# Fitting a nanobody to SE_2351

An exposed protein strand poses two chemical problems at once. Its backbone needs hydrogen-bond partners to replace water, while the surrounding side chains, some greasy and some charged, each need suitable company. Our site, on the UPF0355 protein SE_2351 from Staphylococcus epidermidis, adds loops and helices to that puzzle.

Target: MAKITVVNNQDELYKVINQKKSEGYLETELAVISKSKLHLDDLHNSQISLMATSGSFSDRMSRLLTGEDGEETVLSRYDLTDNELEGYKQDILNDKMLVVANSDRSSHDEVEDNNAAYKEVDITHYAAESEGPKA

Starting nanobody: QLQLVESGGGLVQAGGSLRLSCTASGFTILMGWFRQGPGKEREFVASINWGGGSIYYADSVKGRFTISRDNAKNTLYLQMNSLKSEDTAVYYCATSRWYFEYAVDEELFDYWGKGTRVTVSS

Here is the predicted structure of the unmutated complex.
């Protein structure tokens, strides 16, 4: 079960990360979710997953055409109730950040699972081109 | 200081194959290939997030190129088949510490290699 902490700025973000590490969470069990990419110098050498819900202009146009919501797409990977999802979505839209702690699952797996149906796992056999356009 | 080193470029005849490699010196989440042909602007080729998810290809290479990664070796690959003269370019490895769902734009990538040259002769 993922435990989510909402923080309002980068100072709080680092404090919560340090607190989660002191509680025994591994860096691979932690993730940071924000609306846009942040300048987080101290986390560049860590294994903490950093996730942005908003991408480039091309990404936003694609989601607009499909009706998909970047915050909901990222948050759907967690087992949240509808009320929790809406609350965290609003927090992200209001420029708050989320720290996710999940001892049941690596944050690297959470990044991977966001698009698991589009996974490229057989590269040596894939050279035969059957999976290129779709992978 | 994350470093990226590409290899595997060279001269190949049209219809041939090459495999590019890129080794990263540290943990990365988003990795991708870009290329710059003679007299052209640099363009997206393919991208892949950690663990093989969220794979995207430029239309011009779909069905011919395959991106993959080996996270144990911190290595990104590009298998290039059915090469055409239009594929002649310097190929660049690029990465980000951030996950993005539709990772096709240069602006998403923070770290870049020096490139490896691929020349496809007719």
């Amino acid at each position: 079960m993922a435990k989510i902490t909402v923080v309002n700025n980068q100072d709080e973000l680092y404090k919560v990360i340090n607190q989660k590490k002191s509680e025994g969470y591994l860096e691979t069990e932690l993730a940071v979710i924000s609306k846009s990419k942040l300048h987080l110098d101290d986390l560049h050498n860590s294994q903490i997953s950093l996730m942005a819900t908003s991408g480039s202009f091309s990404d936003r146009m694609s989601r607009l055409l499909t009706g998909e919501d970047g915050e909901e797409t990222v948050l759907s990977r967690y087992d949240l109730t509808d009320n929790e999802l809406e609350g965290y979505k609003q927090d992200i839209l209001n420029d708050k950040m989320l720290v996710v702690a999940n001892s049941d699952r690596s944050s690297h797996d959470e990044v991977e699972d966001n698009n698991a149906a589009y996974k490229e796992v057989d590269i040596t056999h894939y050279a035969a081109e059957s999976e290129g356009p779709k992978a | 200081q994350l470093q990226l080193v590409e290899s595997g470029g060279g001269l190949v005849q049209a219809g041939g194959s090459l495999r590019l490699s890129c080794t990263a010196s540290g943990f990365t989440i988003l990795m991708g290939w870009f290329r710059q042909g003679p007299g052209k602007e640099r363009e997206f080729v393919a991208s892949i997030n950690w663990g093989g998810g969220s794979i995207y290809y430029a239309d011009s290479v779909k069905g011919r190129f395959t991106i993959s990664r080996d996270n144990a070796k911190n290595t990104l690959y590009l298998q290039m088949n059915s090469l055409k003269s239009e594929d002649t370019a310097v190929y660049y490895c690029a990465t980000s510490r951030w996950y993005f769902e539709y990772a096709v734009d240069e602006e998403l990538f923070d770290y870049w290699g020096k490139g490896t040259r691929v020349t496809v002769s007719s």

All structures and binding effects here are computed, not measured. Numbering runs sequentially along each chain rather than by an antibody scheme. Residues belong to the nanobody unless marked as the target's, and each round mutates the baseline, the best design so far.

## The second and third binding loops

Round 1: how does W50L affect binding? Prediction: it is essentially unaltered, so W50 stays. Leucine still rests against target H108 but cannot make tryptophan's hydrogen bond to target E112. New backbone bonds to target N115 may compensate.

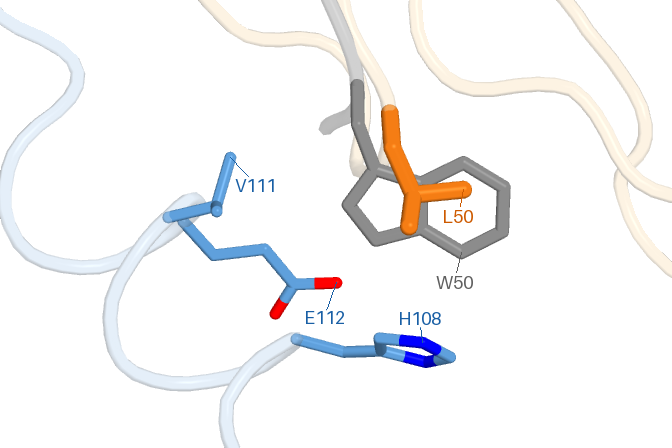
W50L near target H108, V111 and E112, with the old side chain gray, the new one orange and target residues blue. Dashes in these pictures mark polar contacts in a single prediction; the text follows the consensus of the predictions, so the two can differ.

Round 2: does R97F with L108H cost affinity? Prediction: yes, a great deal. R97 hydrogen-bonds to the backbone of target H44, S46 and I48, which phenylalanine cannot do, while L108 lies against target G55 and S56. The variant has no reliable placement, and either mutation could be responsible.

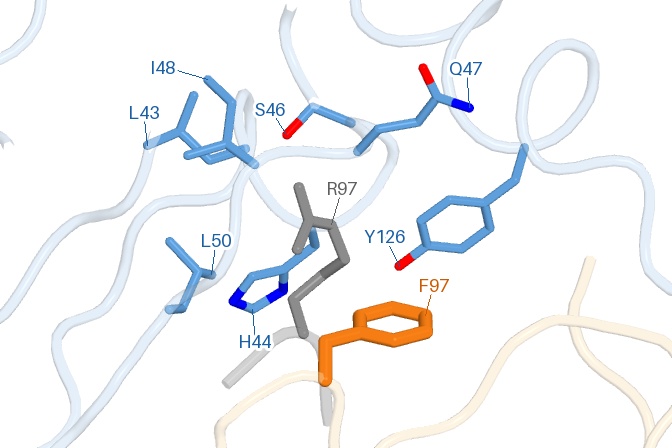
R97F near target H44, S46, I48 and L50.

Round 3: what happens if we introduce G51S and E101P? Prediction: binding likely improves, and both join the baseline. Position 51 only grazes the target either way. E101 hardly reaches target N115, whereas proline nestles against target T53, G70 and T73, and Y99 gains target V74. A compact, uncharged ring plausibly suits this patch, though the pair shares the credit.

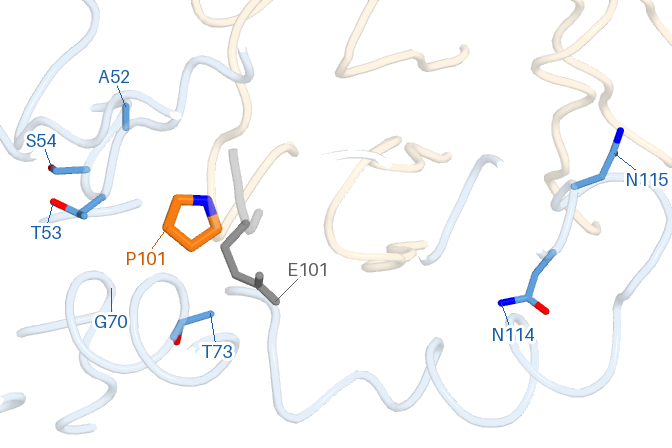
E101P near target T53, G70, T73 and N115.

Round 4: is N49P an improvement over the baseline? Prediction: yes, and it is carried forward. Neither residue keeps a lasting contact with the target, but the pose shifts and I29 meets target S49. Proline may help indirectly by restricting the backbone.

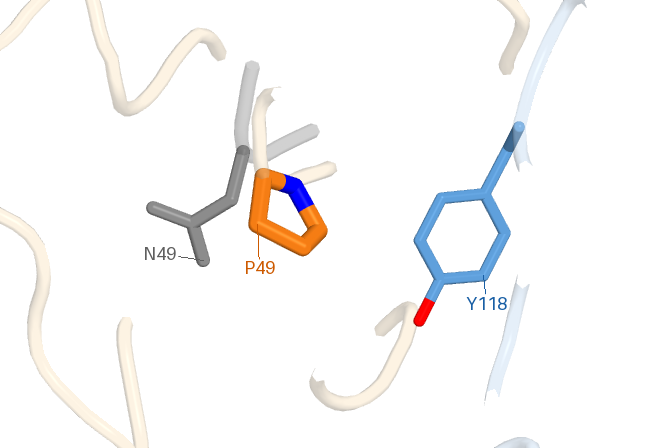
N49P with target Y118.

## Around the third loop's aromatic rings

Round 5: does binding rise after P101E and Y102E? Prediction: no, it falls sharply. E101 keeps target T73 and makes a backbone hydrogen bond with target S56, but gives up proline's contacts with target T53 and G70. Position 102 moves from target S62 to target H125. Adjacent negative charges may unsettle the loop.

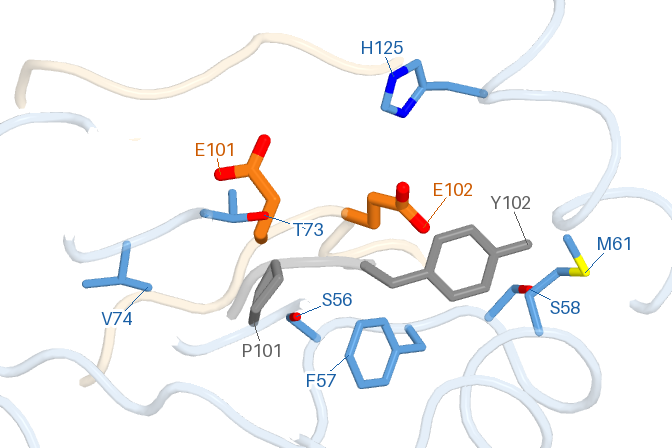
P101E and Y102E near target S56, T73 and H125.

Round 6: what is the effect of W98Q with Y102F? Prediction: binding suffers badly. W98 spreads across target K37, L38, L40 and L50 to A52. In a different pose, glutamine adds hydrogen bonds but loses target L40, M51 and A52, while F102 trades target S62 for more hydrophobic partners. Losing the broad indole ring is a plausible cause, though it is not tested alone.

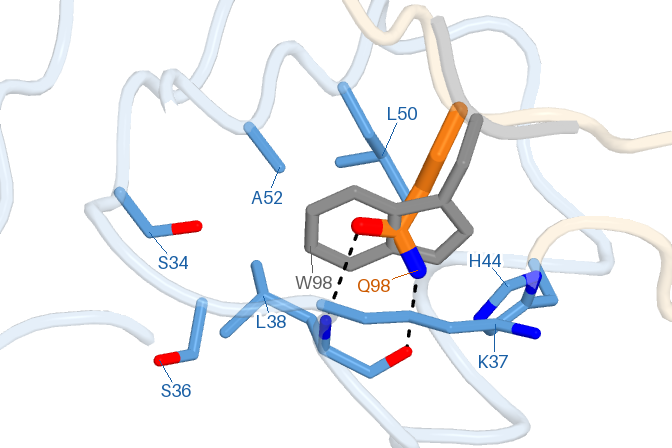
W98Q near target K37, L38, H44 and L50.

Round 7: does Y102K with V104Y lose affinity? Prediction: no, affinity is roughly preserved, and the baseline stands. Lysine hydrogen-bonds to target S62 and forms a salt bridge with target E68. Y104 reaches target I123 and Y126, where valine had no regular partner. Losses elsewhere, including contacts with target H108, may cancel these gains.

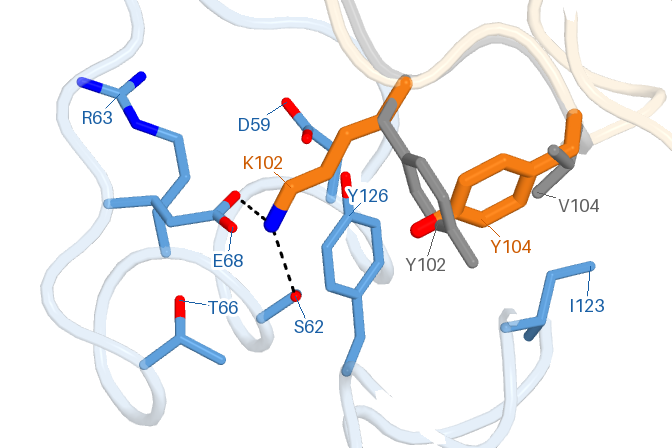
Y102K and V104Y near target S62, E68, I123 and Y126, with the old binder overlaid on the new pose.

## The first loop

Round 8: suppose we make F27K; what happens? Prediction: binding probably weakens greatly. Phenylalanine lies against target Q47 and H108, and with lysine the nanobody finds no convincing pose. A flexible, charged chain seems a poor substitute for that flat ring.

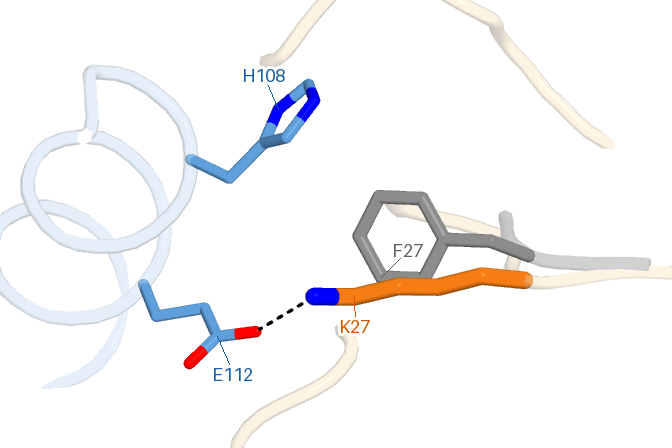
F27K with target H108 and E112, the old binder overlaid on the new pose.

## The target strand and its flanks

Round 9: do I55T and Y102E improve on the baseline? Prediction: no, they are a large step backward. In the baseline, I55 touches target Y118 and Y102 touches target S62. Both replacements remove nonpolar surface, but the resulting pose is too uncertain to show which matters.

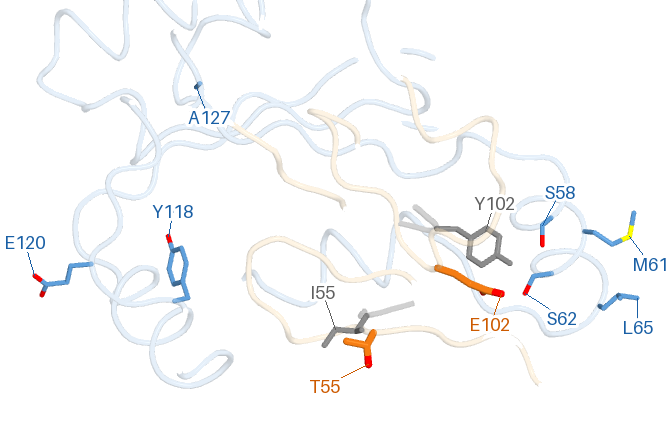
I55T and Y102E with target S62, L65 and Y118.

Round 10: does binding rise with I48V and S54T? Prediction: no, it falls. Neither original residue has a consistent target partner, nor does valine, and threonine only brushes target H125 to A127. The cost may be indirect, since the shifted pose loses a hydrogen bond from R97 to target S46.

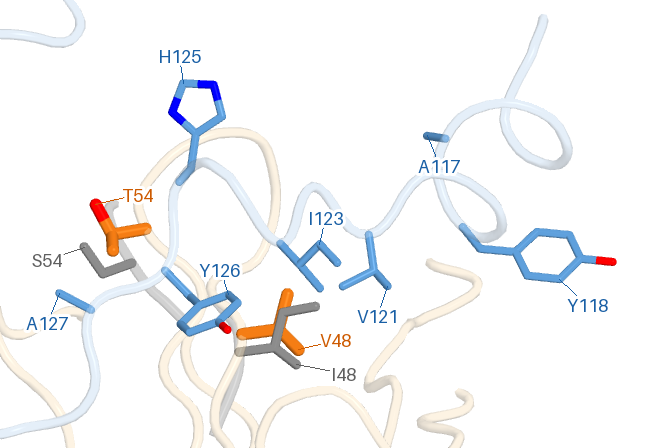
I48V and S54T with target H125, Y126 and A127.

Round 11: how does Y99F affect binding? Prediction: very unfavourably. Y99 pairs its backbone with target L50 and A52 and leans on target M51 and V74. Phenylalanine could in principle do the same, yet no dependable pose emerges. These contacts do not explain why the hydroxyl matters.

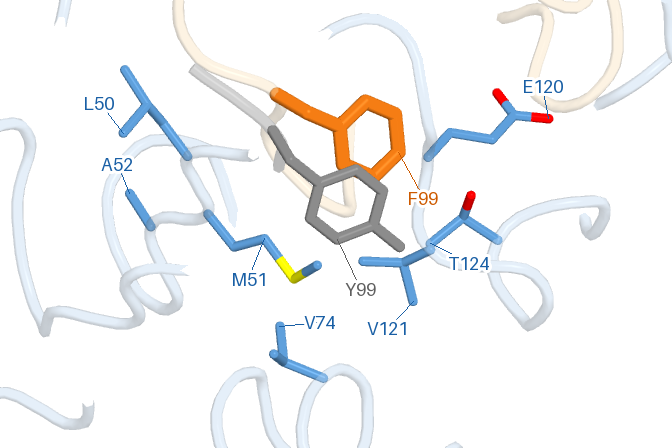
Y99F near target L50, M51, A52 and V74.

Round 12: does the I55V variant lose affinity? Prediction: yes, it does. One carbon shorter, valine gives up the packing against target Y118 and makes a backbone hydrogen bond with target N115 instead. F27 and W50 also leave target H108, suggesting that isoleucine's reach helps seat the nanobody.

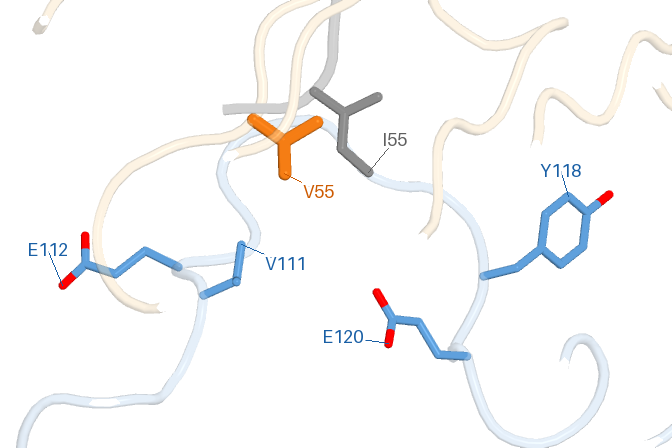
I55V with target V111, E112, Y118 and E120.

Round 13: what would S54G and P101L do? Prediction: binding would probably weaken a lot. G54 gains a backbone hydrogen bond with target N115. Leucine keeps target G70 and T73 but loses target T53, and Y99 slips off target V74. Both mutations free up the backbone, which may make the bound shape harder to hold.

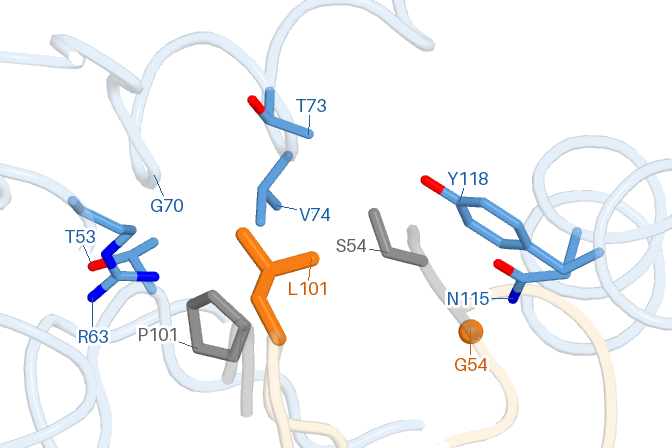
S54G and P101L near target T53, G70, T73 and N115.

## The rim of the site

Round 14: is S51N better than the baseline? Prediction: no, it is on par, so serine stays. S51 has a backbone hydrogen bond with target R77. Asparagine also bonds to that arginine and adds target E110 and N114, but lost contacts with target H108 and S62 may offset this.

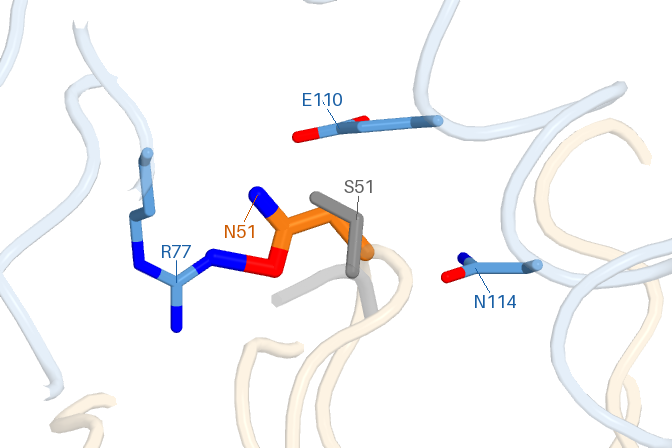
S51N near target R77, E110 and N114.

Round 15: does binding go up after S51G and Y102E? Prediction: no, it goes down. The bond to target R77 disappears, and position 102 moves from target S62 to target R63, close to the negative charge of target E68. Repulsion and the missing bond could both contribute.

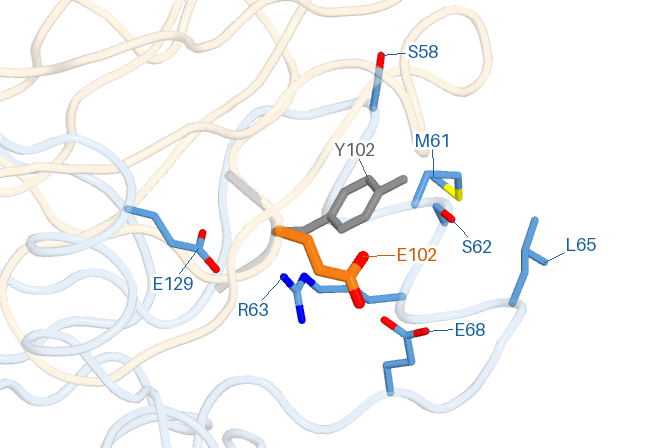
Y102E near target S62, R63 and E68.

Round 16: what is the effect of I55T alone? Prediction: binding suffers severely. Threonine contacts target I123 rather than target Y118, and F27 comes away from target Q47. Similar to valine in size but polar, it fares worse, suggesting that both length and hydrophobicity count here.

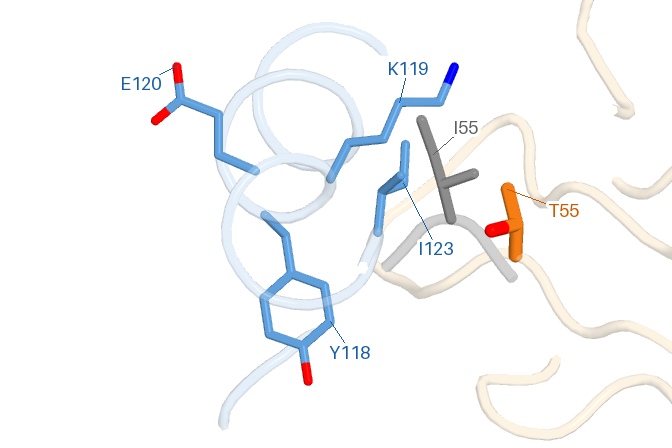
I55T near target Y118, K119, E120 and I123.

Round 17: is affinity lost with Y102G? Prediction: yes, heavily. Tyrosine rests on target S62, and without it the nanobody has no well-defined placement. That modest contact hardly explains so large a drop; glycine may also loosen the loop.

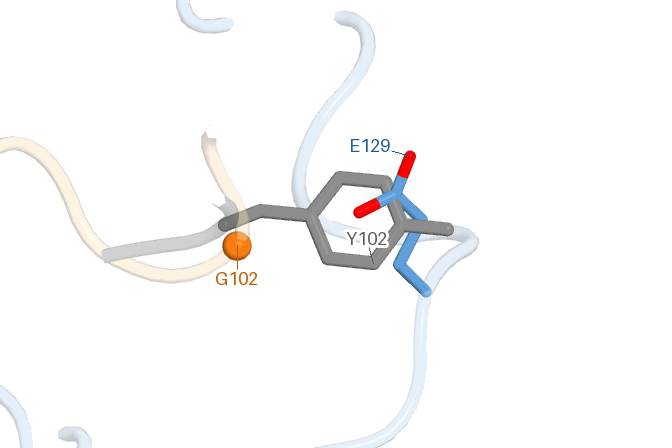
Y102G with target E129, the old binder overlaid on the new pose.

Round 18: suppose W50R is introduced; what follows? Prediction: binding likely improves, and the mutation is kept. Tryptophan hydrogen-bonds to the backbone of target S107 and touches target H108, whereas arginine has no persistent partner. The pose shifts, but the contacts leave the gain unexplained.

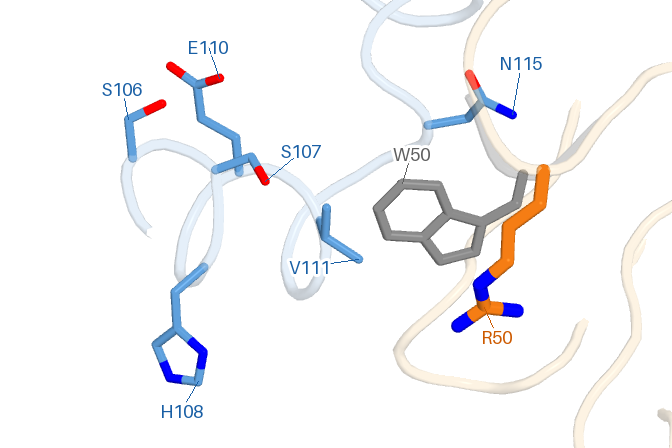
W50R with target S107, H108, E110 and V111.

## What this target wants

The best design carries N49P, W50R, G51S and E101P, and is predicted to bind far better than the start, with a confidently modelled interface.

Final nanobody: QLQLVESGGGLVQAGGSLRLSCTASGFTILMGWFRQGPGKEREFVASIPRSGGSIYYADSVKGRFTISRDNAKNTLYLQMNSLKSEDTAVYYCATSRWYFPYAVDEELFDYWGKGTRVTVSS

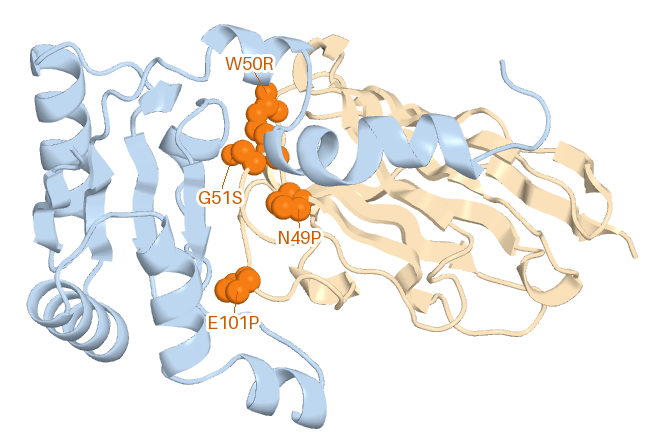
The final complex, with the target pale blue, the binder pale orange and side chains that differ from the start as orange spheres.

The predictions favor a third loop laid along the target strand at L50 to A52. R97 donates hydrogen bonds to the neighbouring target backbone, W98 covers a leucine-rich patch, and Y99 pairs with the strand itself. F100 and a compact P101 extend the packing, while D110 meets the charge of target K37.

Single mutations argue for keeping the ring at 27, tyrosine over phenylalanine at 99, and the full hydrophobic isoleucine at 55, although that residue shows no steady contact in the final model. They also favor proline at 49 and arginine at 50, apparently for indirect reasons.

The predictions disfavor glycine at 102 and every tested pair that puts glutamate there or replaces R97, W98 or P101. Extra contacts on the rim bring no dependable gain, so the favored approach is to preserve the strand pairing and the packing around it.